# Designing a nanobody against a DUF2442 protein

The site on this DUF2442 domain-containing protein from Spirochaetales poses a mixed chemical problem. Aspartates lie among leucines, a methionine and aromatic rings, so a binder has to cover nonpolar surface alongside charged groups that are costly to take out of water.

Target sequence: MYIKDGICYAGELVPEIEVSSIKILDDGMLLVEFSTGETRLFDVTSLLGKGSAFAPLAKEENRLTAKVTHGFVSWLDGEIDIAPETLYAESFKYSKEDYA

Starting nanobody (VHH): QVQLVESGGALVQPGGSLRLSCAASGFTSRIIIMRWYRQAPGKEREWVAAIFIPNGSTTYEDSVKGRFTISRDDARNTVYLQMNSLKPEDTAVYYCAAKSISILGDSGEIRIKKHWGQGTQVTVSS

All structures and binding effects described here are predicted by computation, and none is measured. Residues are numbered sequentially along each chain, without an antibody numbering scheme. Each trial mutates the best design so far and is compared with it.

## CDR3 at the nonpolar patch

Trial 1 tests I101L in the binder's CDR3. The takeaway is that predicted binding holds steady. Both isoleucine and leucine rest against target L41 and Y99. They have the same size and differ in where they branch, which appears to matter little here. The starting design stays in place.

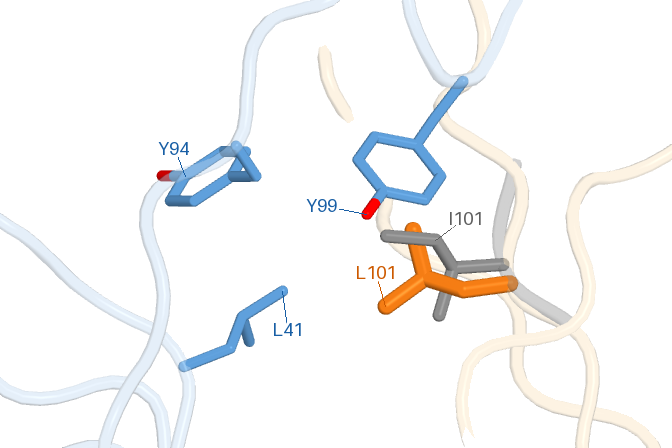
I101L beside target L41, Y94 and Y99, with the old side chain in gray, the new one in orange and target residues in blue. In every panel, a dashed line is a polar contact in that particular model; some don't hold up in repeat predictions, and the text doesn't count them.

Trial 2 builds the I101Q variant from the starting design, and it is predicted to be a far weaker binder. Where isoleucine lies against target L41 and Y99, the glutamine variant cannot be placed on the target reliably. A plausible reason is that a polar amide suits this greasy patch much less than either hydrocarbon side chain does. The binder keeps I101.

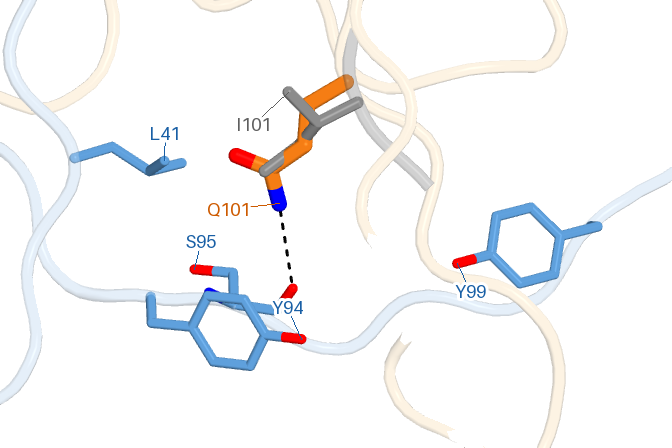
I101Q with target L41, Y94, S95 and Y99.

## Around the target's aspartates

Trial 3 makes R35L in CDR1. Think of it as a predicted upgrade to binding. The arginine forms a salt bridge with target D43 and a hydrogen bond to target T45, whereas leucine only grazes T45. Elsewhere, binder W47 settles against that threonine, and binder I32 leaves target F92.

A salt bridge does not always repay the cost of stripping water from its charges. Since binder K99 already pairs with target D43, the arginine may cost more than it contributes. R35L is carried forward.

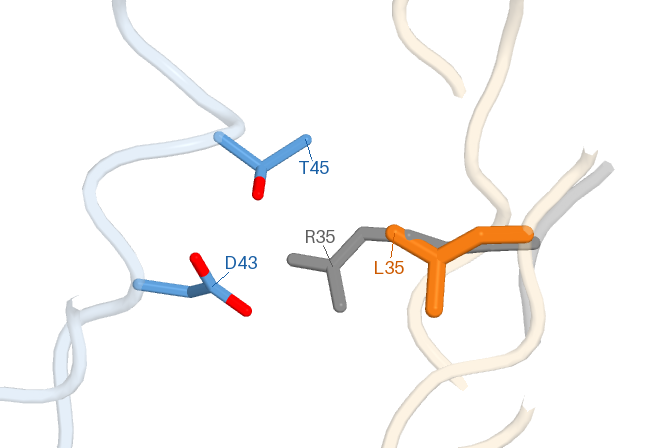
R35L with target D43 and T45.

Trial 4 tests K114H in CDR3, and the takeaway is no real change in computed binding. Lysine forms a salt bridge with target D27, while histidine stays against the same aspartate and hydrogen-bonds to it. Binder R30 also shifts from target D98 and Y99 to the backbone of target A100. A polar partner seems sufficient at this position, but with nothing gained the binder keeps K114.

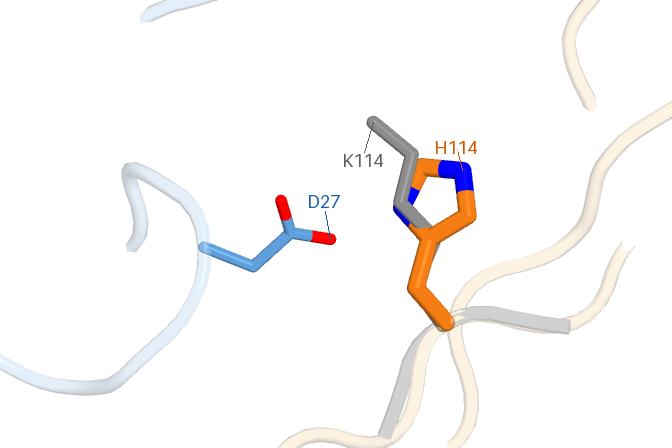
K114H with target D27.

Trial 5 builds A50Q, in CDR2, from the best design so far. The variant is predicted to bind neither more strongly nor more weakly. Alanine hardly reaches target T45, while glutamine lies against it and hydrogen-bonds to target D43. Binder K99 gains contact with target M29, and binder P54 loses target F92. The new hydrogen bond may simply replace those made with water. The mutation is not kept.

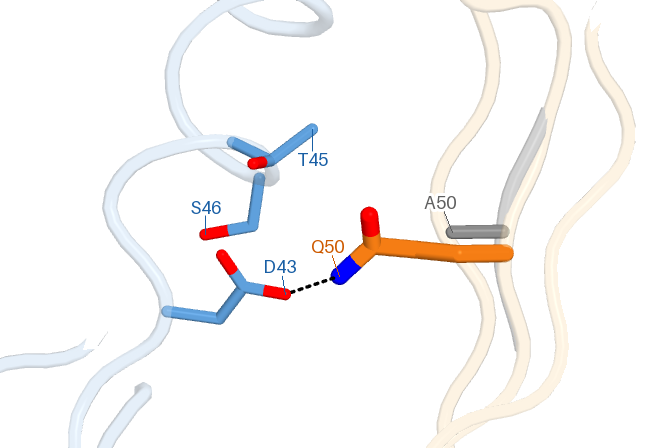
A50Q with target D43, T45 and S46.

Trial 6 combines L35A in CDR1 with S102R in CDR3. Think of the pair as a downgrade to modelled binding. Alanine gives up leucine's light touch on target T45, and binder W47 loses that threonine too. At binder position 102, arginine only brushes target Y99, as serine does. Poorer packing around the threonine is a reasonable explanation, although neither mutation is tested alone. Both are dropped.

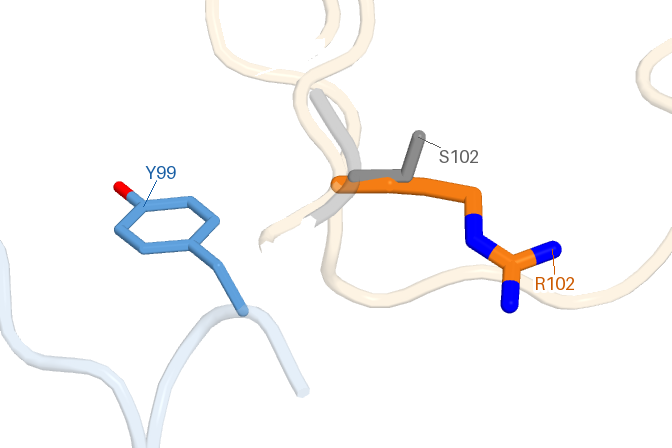
S102R with target Y99.

Trial 7 tests K99I in CDR3. The takeaway is that predicted binding deteriorates sharply. The lysine forms salt bridges with target D27 and D43 and hydrogen-bonds to the backbone of D27. With isoleucine, no dependable bound arrangement emerges. A short hydrocarbon can supply neither the charge nor the hydrogen bond, which probably leaves the aspartates poorly compensated. The binder keeps K99.

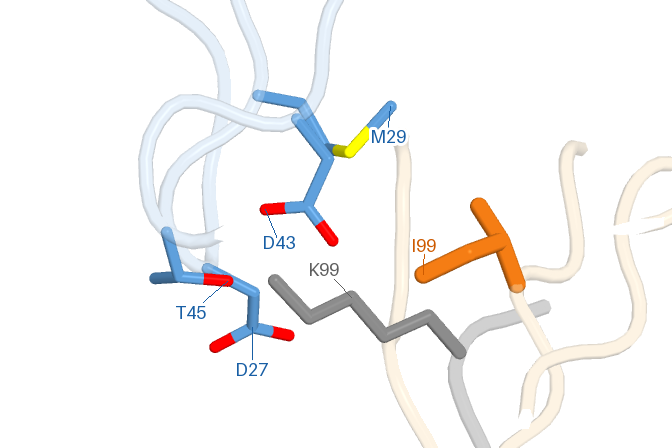
K99I with target D27, M29, D43 and T45.

## The target's strands and the surrounding rim

Trial 8 builds N55S, in CDR2, from the best design so far, and the variant is expected to bind about equally well. Asparagine rests on target F92, while serine finds no lasting partner. Binder F52 also loses that ring, and binder I33 moves from target D43 to T45. These CDR2 contacts with the phenylalanine seem to contribute little on balance. The binder keeps N55.

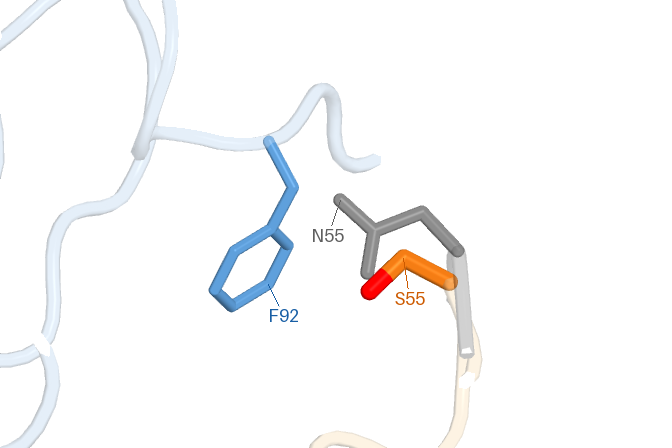
N55S with target F92.

Trial 9 makes I112V in CDR3, which amounts to an upgrade in predicted binding. Valine meets the same target residues as isoleucine, namely L25, D26 and M29, and binder F52 loses its contact with target D43. The contacts do not explain the gain, though a side chain shorter by one carbon may fit with less strain. I112V joins R35L in the best design so far.

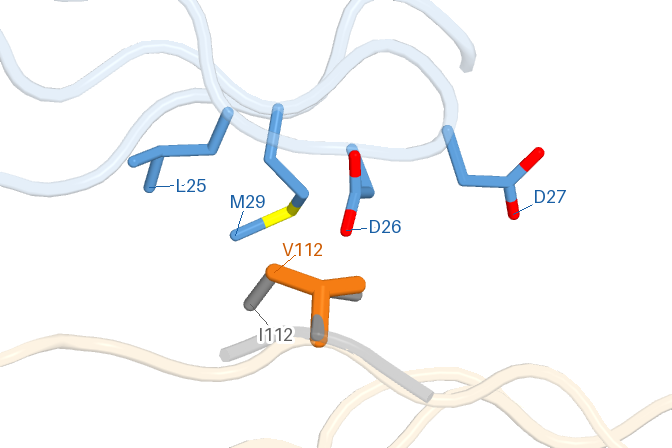
I112V with target L25, D26, D27 and M29.

Trial 10 tests G108D in CDR3. The takeaway is that computed binding stays level. Glycine scarcely meets target K96, whereas aspartate lies against it and forms a salt bridge. The charges are complementary, but such a pair often yields little when water can reach it, which may be the case here. The mutation is not carried forward.

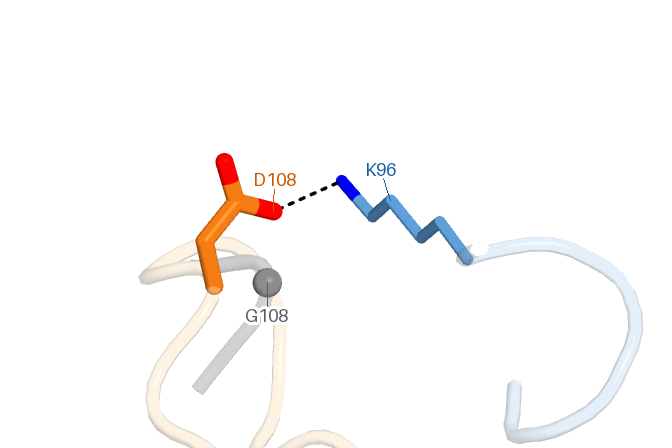
G108D with target K96.

## CDR1 opposite target D43 and T45

Trial 11 builds L35F from the best design so far. The variant is predicted to be neither the stronger nor the weaker binder. Phenylalanine sits against target T45, which leucine only skims. Since fuller contact brings no benefit, the earlier gain at binder position 35 may owe more to replacing arginine with a sizeable nonpolar group than to touching the threonine. Leucine stays.

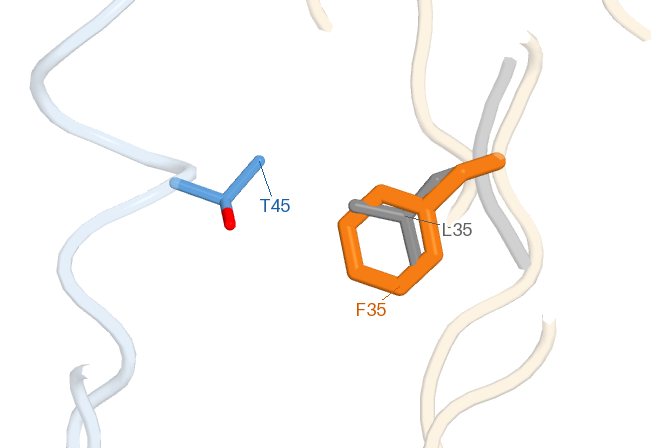
L35F with target T45.

Trial 12 pairs I33Y in CDR1 with S100T in CDR3. Think of the pair as an upgrade to computed binding. Isoleucine contacts target D43, and the tyrosine extends across both D43 and T45. Neither serine nor threonine at binder position 100 has a consistent target contact. Binder I101 gains target F92, while binder I32, W47 and F52 lose target M29, T45 and S46, respectively.

A broad ring with a hydroxyl plausibly suits this polar surface, but the threonine could also help by shaping CDR3, so the credit belongs to the pair. Both mutations are carried forward.

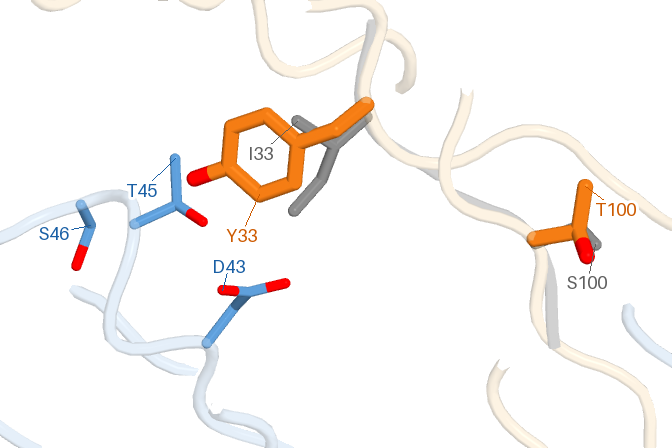
I33Y and S100T with target D43, T45 and S46.

## Along the CDR3 loop

Trial 13 tests G108D again, now in the design carrying I33Y and S100T. The takeaway is that predicted binding holds steady. Aspartate once more turns glycine's faint contact with target K96 into a salt bridge. The same result in a second background supports the idea that this charge pair is worth little, and glycine stays.

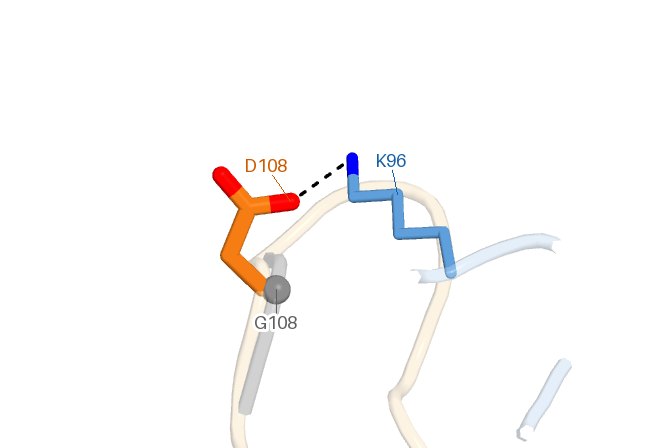
G108D with target K96.

Trial 14 builds a variant with S102Y and V112Y, both in CDR3, from the best design so far. It is predicted to be much the weaker binder. Beforehand, the serine just brushes target Y99 and the valine fits against target D26 and M29. With both tyrosines, the binder's placement becomes uncertain. Crowding at binder position 112 would agree with the preference for valine over isoleucine, but S102Y may share the responsibility. Neither is kept.

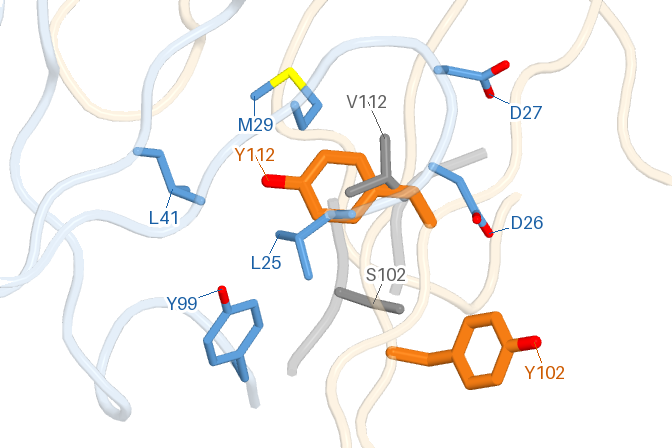
V112Y and S102Y with target L25, D26, D27, M29, L41 and Y99.

Trial 15 makes I110W in CDR3. Think of it as a large downgrade to predicted binding. Isoleucine nestles among target L25, L31 and Y94, and tryptophan reaches target L41 and Y99 as well. Its neighbours shift, however: binder I103 loses target Y94, binder I101 trades target M29 and F92 for L41, and binder I32 picks up M29. The bulky ring probably disturbs the fit of the loop even as it touches more of the target. The binder keeps I110.

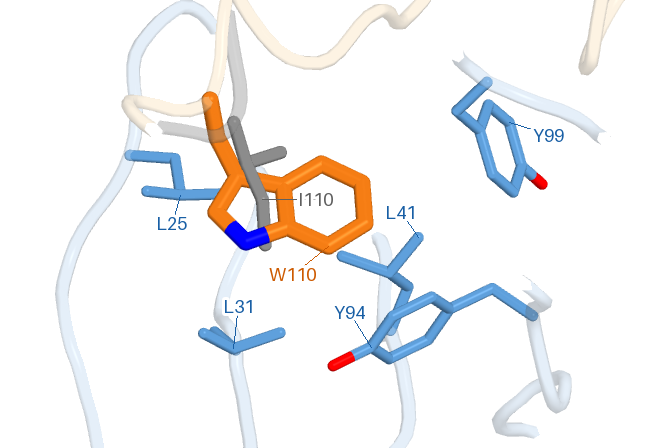
I110W with target L25, L31, L41, Y94 and Y99.

Trial 16 tests G105H in CDR3, and the takeaway is that modelled binding hardly moves. Glycine and histidine each make only glancing contact with target K96. The position appears to have room for a ring but little for it to engage, and the mutation is set aside.

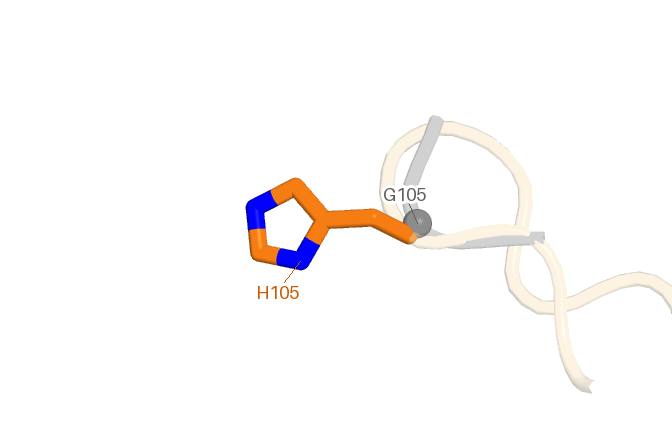
G105H, with no target residue close enough to be drawn.

## Where CDR3 and CDR1 meet target D43

Trial 17 builds a variant with K99Y and I101M, both in CDR3, from the best design so far. It is predicted to bind far more weakly. The lysine bridges target D27 and D43, and the isoleucine lies against target M29, F92 and Y99. The double mutant has no trustworthy bound position from which to read new contacts. Loss of the positive charge would fit the K99I result, although the effect of the methionine cannot be separated out. Both mutations are dropped.

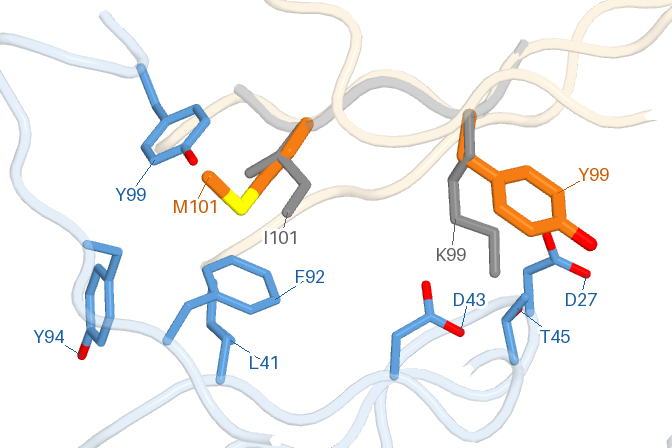
K99Y and I101M laid onto the earlier design's pose, with target D27, L41, D43, T45, F92, Y94 and Y99.

Trial 18 makes Y33L in CDR1, which amounts to a steep downgrade in predicted binding. Tyrosine covers target D43 and T45, while leucine retains only T45. Nearby, binder R30 and I32 both lose target Y99. The arginine swaps its backbone hydrogen bond from target D98 to K93 and forms a salt bridge with D98, and the isoleucine moves to target M29.

Because binder T100 is still present, this trial isolates a preference for tyrosine over leucine, perhaps because the ring helps seat CDR1. It does not show whether S100T contributes anything. The binder keeps Y33.

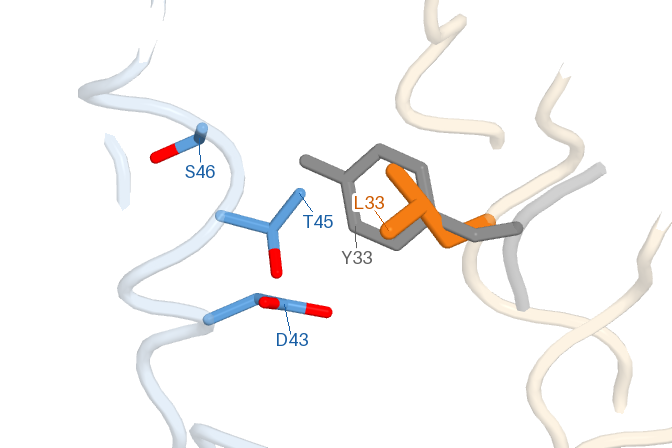
Y33L with target D43, T45 and S46.

## The whole interface

The best design overall comes from trial 12 and carries I33Y, R35L, S100T and I112V. It is predicted to bind far better than the starting nanobody, and its interface is modelled with confidence.

Final sequence: QVQLVESGGALVQPGGSLRLSCAASGFTSRIIYMLWYRQAPGKEREWVAAIFIPNGSTTYEDSVKGRFTISRDDARNTVYLQMNSLKPEDTAVYYCAAKTISILGDSGEIRVKKHWGQGTQVTVSS

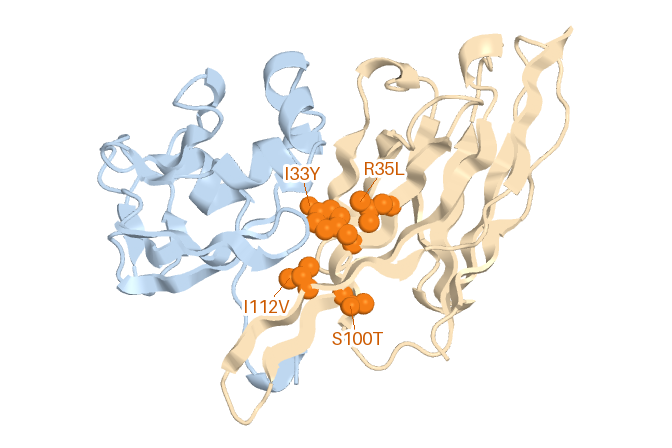
The whole final complex, with the target in pale blue, the binder in pale orange and side chains that differ from the start as orange spheres.

The predictions favor a binder that combines a well-placed positive charge with modestly sized hydrophobic side chains. Binder K99 supplies the charge between target D27 and D43, and both variants lacking it fare much worse. Binder position 101 takes isoleucine or leucine against target Y99. Binder position 110 favors isoleucine over tryptophan among target L25, L31 and Y94, and binder position 112 does best with valine beside target D26 and M29.

In the binder's CDR1, the predictions favor tyrosine at position 33, across target D43 and T45, and leucine or phenylalanine in place of arginine at position 35. Binder positions 50, 55, 105, 108 and 114 tolerate the mutations tried, but new hydrogen bonds or salt bridges among them bring no computed gain. The changes to avoid are removing the lysine at binder position 99, putting a polar amide at 101, replacing the tyrosine at 33 with leucine, and introducing a large aromatic ring at 110 or, less certainly, at 112.